# Reshaping a minibinder against 5-hydroxyisourate hydrolase

The target is bacterial 5-hydroxyisourate hydrolase, an enzyme of uric acid breakdown. Its site for the binder spans several strands and adjoining loops.

Target sequence: MISTHILDTTKGVAAKGVAVTLEKQEGASWTKIGSDKTNADGRIVFDCPKVAGVYRLTFMVEDYFKGEEHFFMNTPIIFNIKNTERKYHVPMLLNPYGYSTYRGT

Starting binder, 75 residues: GRPLDSDRLFDILMRAIREARRLAAAGIRHVRVDVDVDARQDPEDLAEIVGVLRNTLAELSRMFGVEIEPHIVYH

In silico complex, binder last:
Amino acid sequence: MISTHILDTTKGVAAKGVAVTLEKQEGASWTKIGSDKTNADGRIVFDCPKVAGVYRLTFMVEDYFKGEEHFFMNTPIIFNIKNTERKYHVPMLLNPYGYSTYRGT
Amino acid sequence: GRPLDSDRLFDILMRAIREARRLAAAGIRHVRVDVDVDARQDPEDLAEIVGVLRNTLAELSRMFGVEIEPHIVYH
């Protein structure tokens, strides 16, 4: 299971309505696992197979900031899952001119 | 103590951001954030998320011009 949580660090609120796509690398290609929008709490949980490999979350942050000055369009975050016996949480801390992400618990 | 997980981290950060914005507007330049954590939590996981907390508060401090000091107590 892979999940994310998005915090708007300028406003101090959860970032609702951000579209996020999860993909898994298959050879030279990417296979879509799921796509959803963050809920009122800024969260998405993706139901994904317990398979080791390289995954990509793509955060469609442009639409969240539409009508506001911002720098980033869409932000792909690529990570490697080796231990399939745990859940993975990959949050994003987001503002118009920067972001950070980390492996959560 | 309570576990420090990603959900609790978000709550701490949201509250810290809102308070830092208010204090900056009032000309106050320092705030302490008290965090009581469960010492029985996996030490590697705890070290990782405490690191994220400290780094993020330092970044927010620079953003808002308010020193946001974490005070972490292990029980």

The binder's first helix lies across target L7, L93 and the T9–G12 stretch, while its second runs past target Y102 and R103. Residues below belong to the binder unless identified as the target's. All structures and effects on binding described here come from computation, not laboratory measurement.

## 1. I17S

What does I17S do to affinity for the target? It raises predicted affinity, and this variant becomes the running best. On the first helix, isoleucine rested against target T9 and G12, whereas serine hydrogen-bonds to the backbone of target T9 and T10. This loop may prefer a compact neighbour.

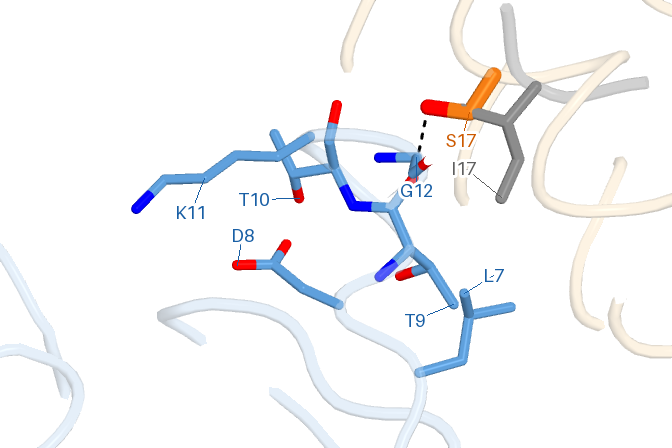
I17S beside target T9, T10 and G12, with the old side chain gray, the new one orange and target residues blue. These views use one predicted model apiece and draw its polar contacts as dashes; the description keeps to bonds found in a majority of the models.

## 2. R18Q, D34N, M63F, F64W

If this variant were made, would it lose grip on the target? No, its predicted grip stays about the same, and the running best stands. Glutamine preserves arginine's hydrogen bond to the target G12 backbone, and position 34 lies outside the interface. F63 settles against target T10, which W64 only grazes.

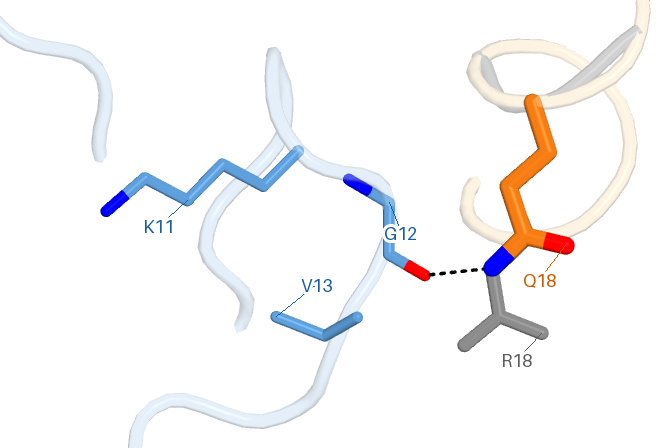
R18Q near target K11, G12 and V13.

## 3. R18E

Does R18E make the association less stable? Yes, the modelled association weakens. Glutamate loses the hydrogen bond to the target G12 backbone, probably because its side chain, unlike arginine or glutamine, cannot donate one.

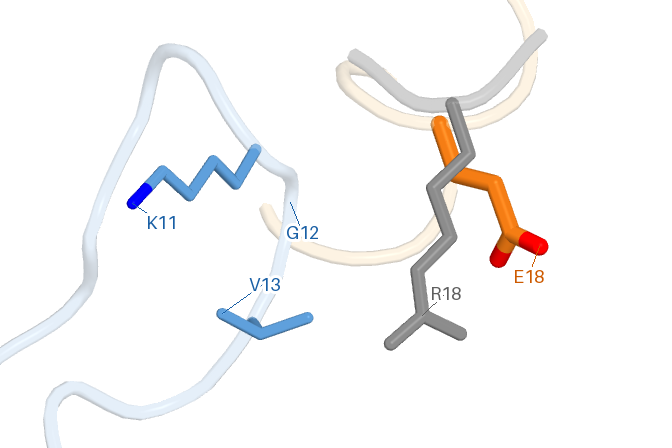
R18E near target K11, G12 and V13.

## 4. L4Q

Is L4Q neutral as far as binding goes? No, it is predicted to be very detrimental. This loop leucine only brushed target T105, and glutamine finds no lasting partner. F10 and L13 lose some hydrophobic contacts, but the local change does not explain so large a drop.

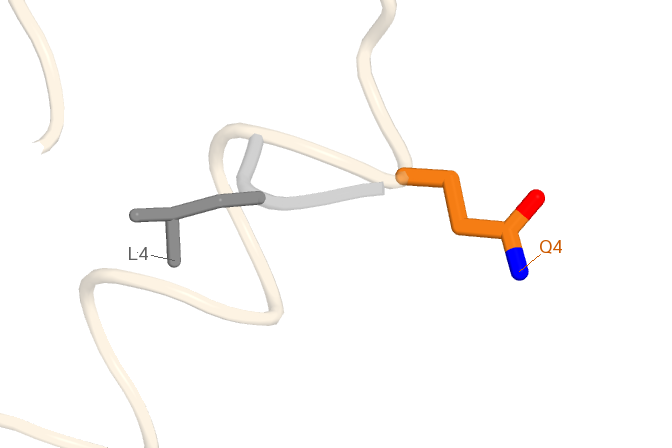
L4Q, with the old binder laid onto the new pose and no target residue close enough to draw.

## 5. T56H

Is T56H a gain-of-affinity swap? No, it reduces predicted affinity. On the second helix, histidine keeps threonine's contact with target L93, reaches target Y102 and hydrogen-bonds to target S100. However, F10 and L13 lose some packing, so the larger ring may displace the first helix.

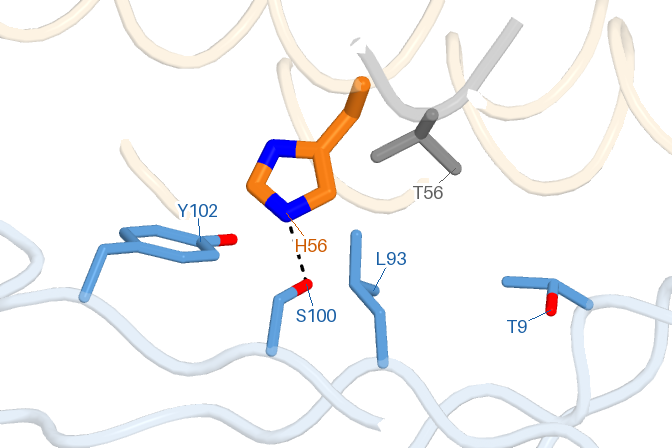
T56H among target L93, S100 and Y102.

## 6. M14R

What does M14R do to affinity? It raises it in the model, giving a new running best. Arginine's long stem covers target L7, G12 and V13, as methionine did. Elsewhere, S6 adds hydrogen bonds to target T105 and F10 shifts toward target A14, though no contact clearly accounts for the gain.

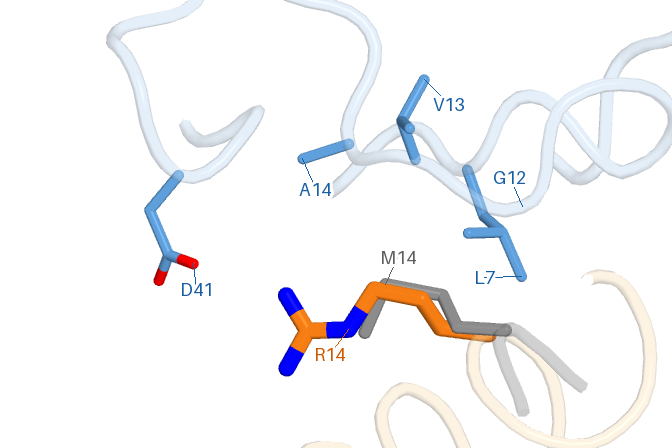
M14R beside target L7, G12, V13 and D41.

## 7. F10L, L13F, R14M, E59Q

Would these swaps cost the binder its grip? Yes, its predicted grip loosens greatly. F10 spanned target H5, I6, L7 and A14, while leucine reaches only target H5 and P91. F13 adds contact with target Y102, and Q59 bonds to target S100. Losing the ring at position 10 and undoing M14R may both contribute.

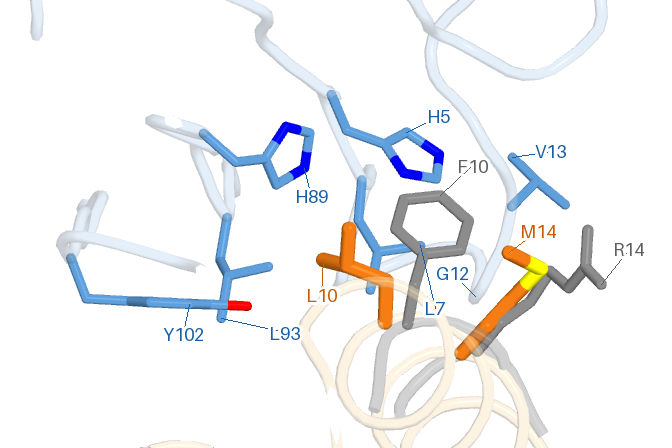
F10L and R14M near target H5, L7, G12 and V13.

## 8. R18E, E59D, L60R, M63R

Does this combination destabilize the association? Yes, it is predicted to be far less stable. The binder cannot be placed reliably, so its new contacts are unknown. R18E was already unfavorable alone, and L60R puts a charge where leucine met target T9, but the blame cannot be divided.

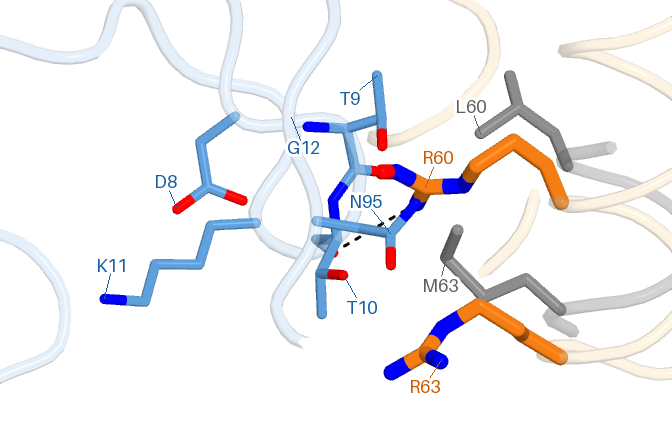
L60R and M63R with target T9, T10 and N95.

## 9. E48I

Is E48I a neutral change? No, it is predicted to be highly beneficial, and it joins the running best. Position 48 trades a salt bridge with target R103 for packing against target Y102, while E44 and D45 take over the pairing with that arginine. The second helix thus appears to gain hydrophobic contact without sacrificing charge pairing.

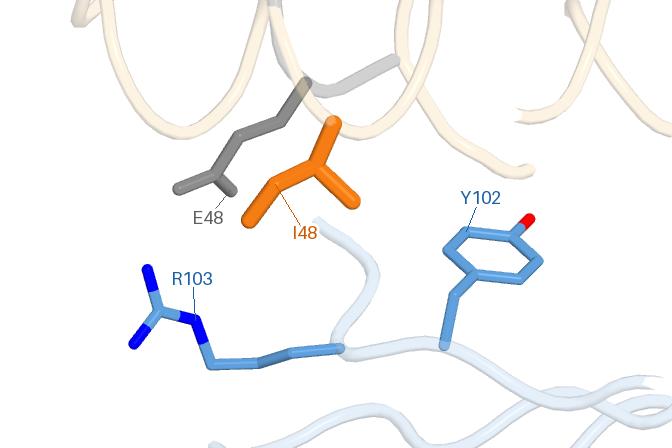
E48I beside target Y102 and R103.

## 10. R14H, R21H, T56F, F64D

Does this set of swaps gain affinity? No, predicted affinity falls sharply. H14 no longer reaches target L7, and H21 loses arginine's hydrogen bonds to the backbone of target T10 and K11. F56 moves from target L93 to T9, and D64 has no lasting contact. Several losses probably add up.

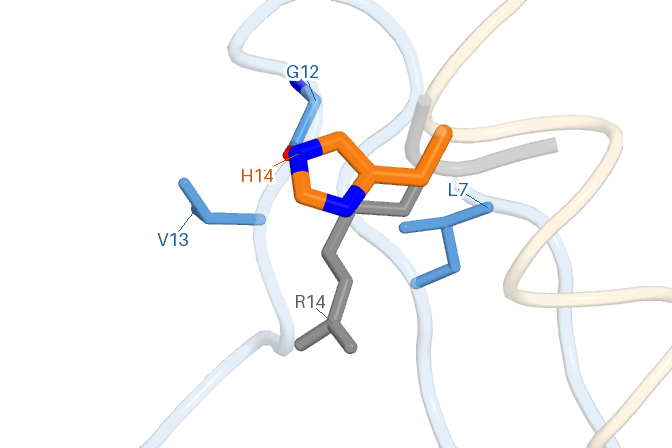
R14H near target L7, G12 and V13.

## 11. S17V, R18Q, V31L, I49H

What do these swaps do to affinity? Together they raise predicted affinity, and all enter the running best. V17 replaces serine's hydrogen bonds with packing against target T9, T10 and G12, while Q18 keeps the bond to target G12. H49 lies against target Y102 and T105, which isoleucine only skimmed. L31 is outside the interface, so positions 17 and 49 are the likelier contributors.

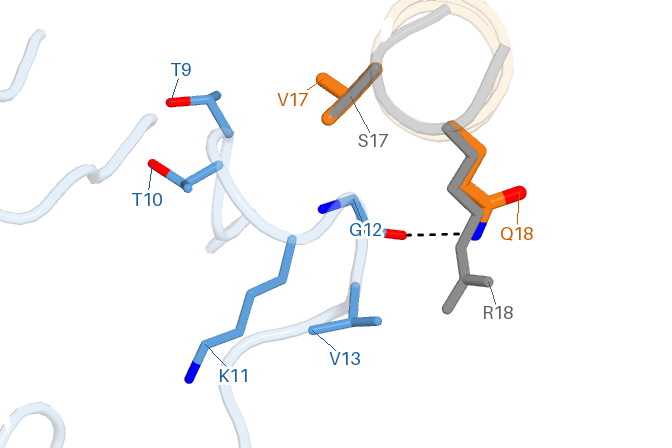
S17V and R18Q along target T9, T10 and G12.

## 12. V17L

Would the V17L variant lose grip? Yes, its modelled grip loosens a great deal. Leucine still meets target T9 and G12, but both it and F64 lose contact with target T10. As with the original isoleucine, the side chain seems too large for this loop.

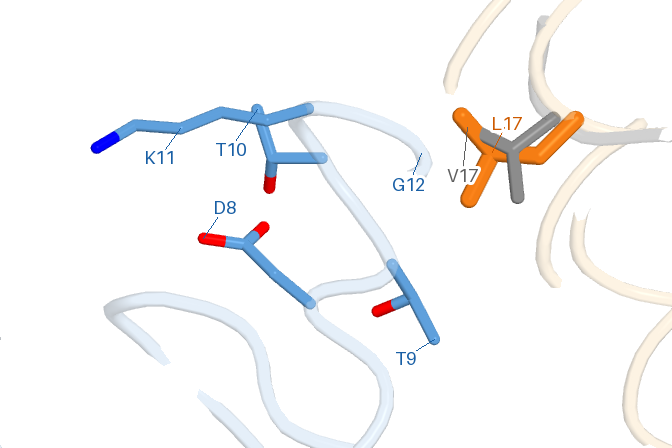
V17L against target T9, T10 and G12.

## 13. D7Q, L9F, F10H, E44D

Is the association less stable with these swaps? Yes, much less, the model predicts. Q7 reduces a salt bridge with target R43 to a hydrogen bond, and the shorter D44 scarcely reaches target R103. F9 adds contact with target L93. H10 bonds to target H5 and Y102 but leaves target I6 and A14. The new contacts apparently cannot repay those lost.

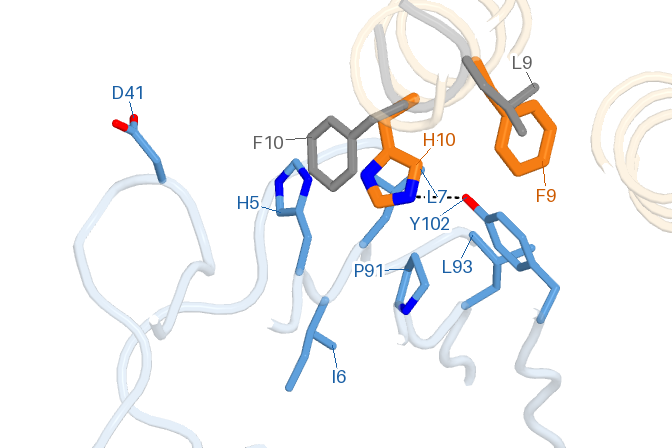
F10H and L9F among target H5, L7, L93 and Y102.

## 14. L9F

Is L9F alone neutral for binding? No, it is predicted to be detrimental. Both side chains rest on target Y102, and the only contact lost is between R14 and target G12. The contacts leave this result largely unexplained.

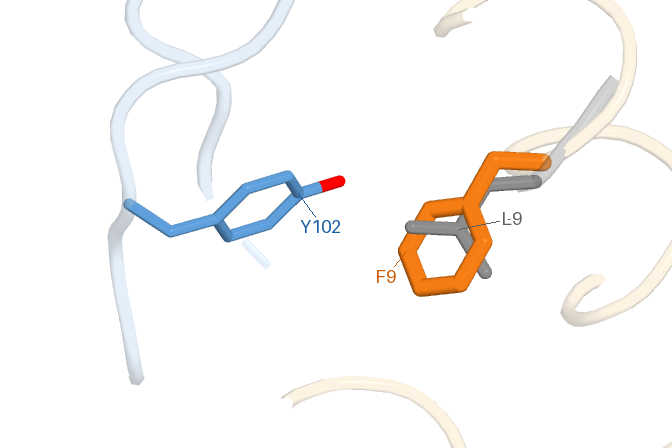
L9F beside target Y102.

## 15. M63R

Is M63R a gain-of-affinity swap? No, predicted affinity is about unchanged, and the running best keeps methionine. Arginine turns glancing contacts into hydrogen bonds with target T9 and T10 and packing against target N95. Those bonds may merely repay the cost of shedding water.

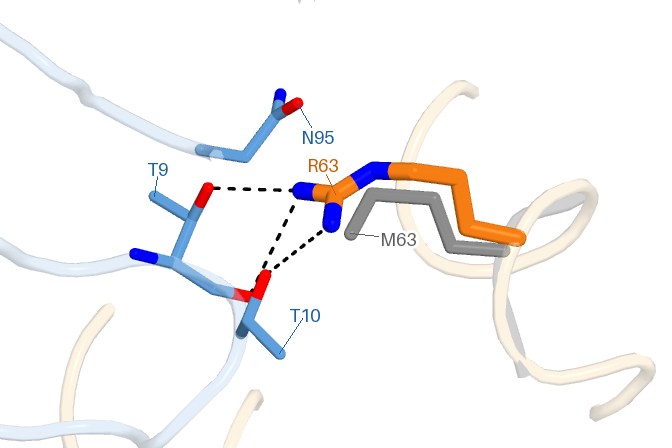
M63R near target T9, T10 and N95.

## 16. F10L, R14L, R21H, V52N

What happens to affinity with these swaps? It drops steeply in the prediction. L10 again gives up target I6, L7 and A14, and L14 loses target G12. H21 and N52 make hydrogen bonds to the target backbone, but V17 slips off target T10 and G12, suggesting a poorly seated first helix.

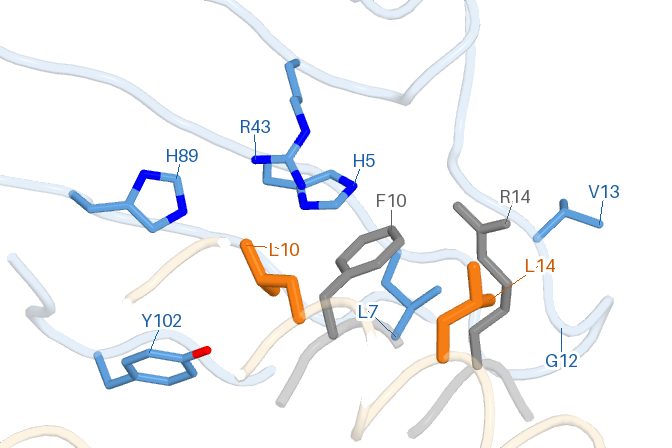
F10L and R14L near target H5, L7, V13 and H89.

## 17. L9P

Would L9P loosen the binder's grip? Yes, the predicted loosening is severe. Proline hardly reaches target Y102, where leucine sat. Lacking a backbone amide hydrogen, it probably also distorts the first helix.

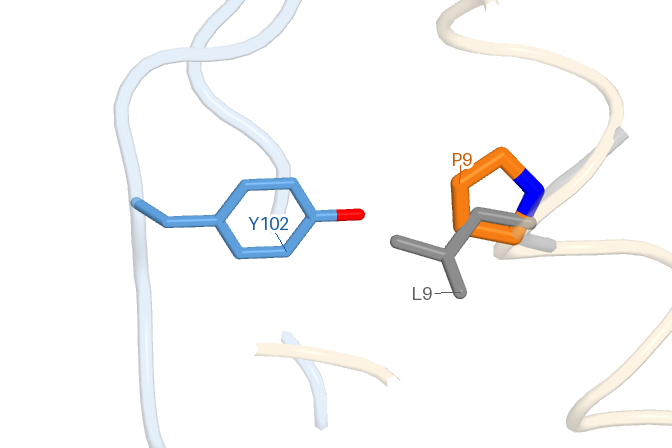
L9P beside target Y102.

## 18. L13T

Does L13T make the association less stable? Yes, computed stability falls. Threonine touches target L7 instead of L93, and V17, Q18 and R21 each lose some packing further along the helix. A short polar side chain seems a poor match for these target leucines.

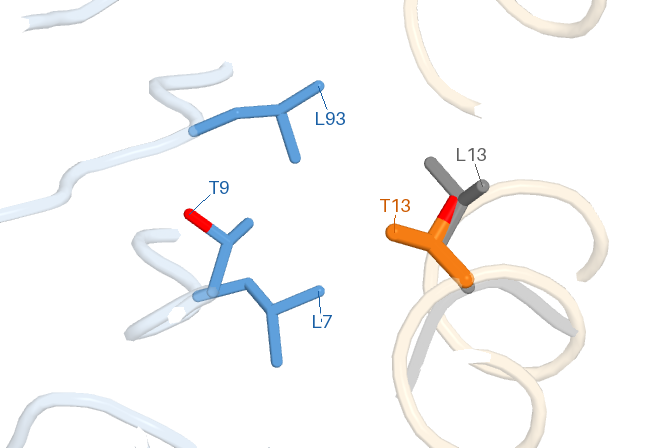
L13T among target L7, T9 and L93.

## 19. F10Y, V17A, I48V, F64L

Is this combination neutral? No, it is predicted to weaken binding. Y10 keeps phenylalanine's contacts and adds a hydrogen bond to the target I6 backbone, and V48 still meets target Y102. But A17 only grazes the loop, L64 leaves target T10, and D45 loses its salt bridge to target R103. The smaller side chains may leave the interface underfilled.

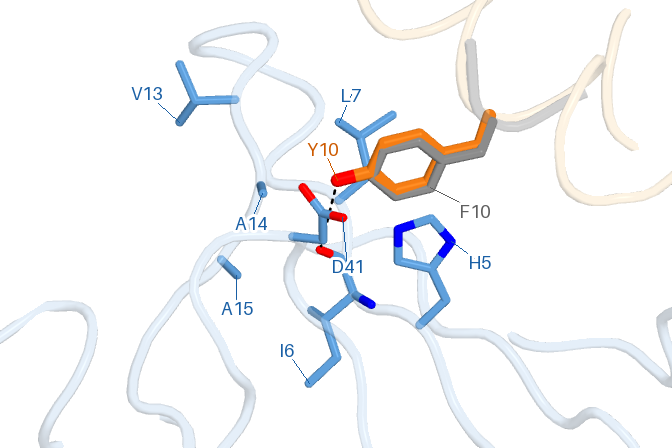
F10Y against target H5, I6, L7 and A14.

## What the target wants

The best design overall is variant 11, which carries M14R, I17V, R18Q, V31L, E48I and I49H relative to the start and is predicted to bind far better.

Its sequence: GRPLDSDRLFDILRRAVQEARRLAAAGIRHLRVDVDVDARQDPEDLAIHVGVLRNTLAELSRMFGVEIEPHIVYH

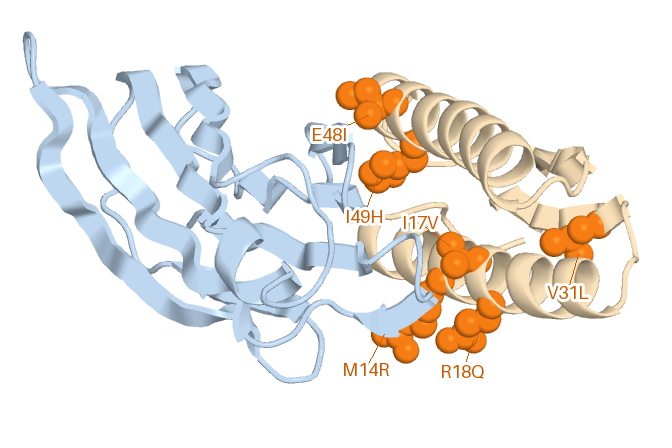
The final complex, with the target pale blue, the binder pale orange and side chains that differ from the start as orange spheres.

On the first helix, the predictions favor phenylalanine at 10 over target H5, I6, L7 and A14, flanked by leucines at 9 and 13 against target Y102 and L93. Around the target's T9–G12 stretch, they favor arginine at 14, a compact residue such as valine at 17, and hydrogen-bond donors at 18 and 21.

On the second helix, they favor surrounding target Y102 with I48, H49 and V52, with the clearest evidence for the hydrophobic residue at 48. The best design also pairs E44 and D45 with target R103, and D7 with target R43.

The predictions disfavor leucine or isoleucine at 17, glutamate at 18, proline or phenylalanine at 9, threonine at 13, histidine at 56 and glutamine at 4. Extra hydrogen bonds are no assurance of better predicted binding, especially when hydrophobic packing is lost with them.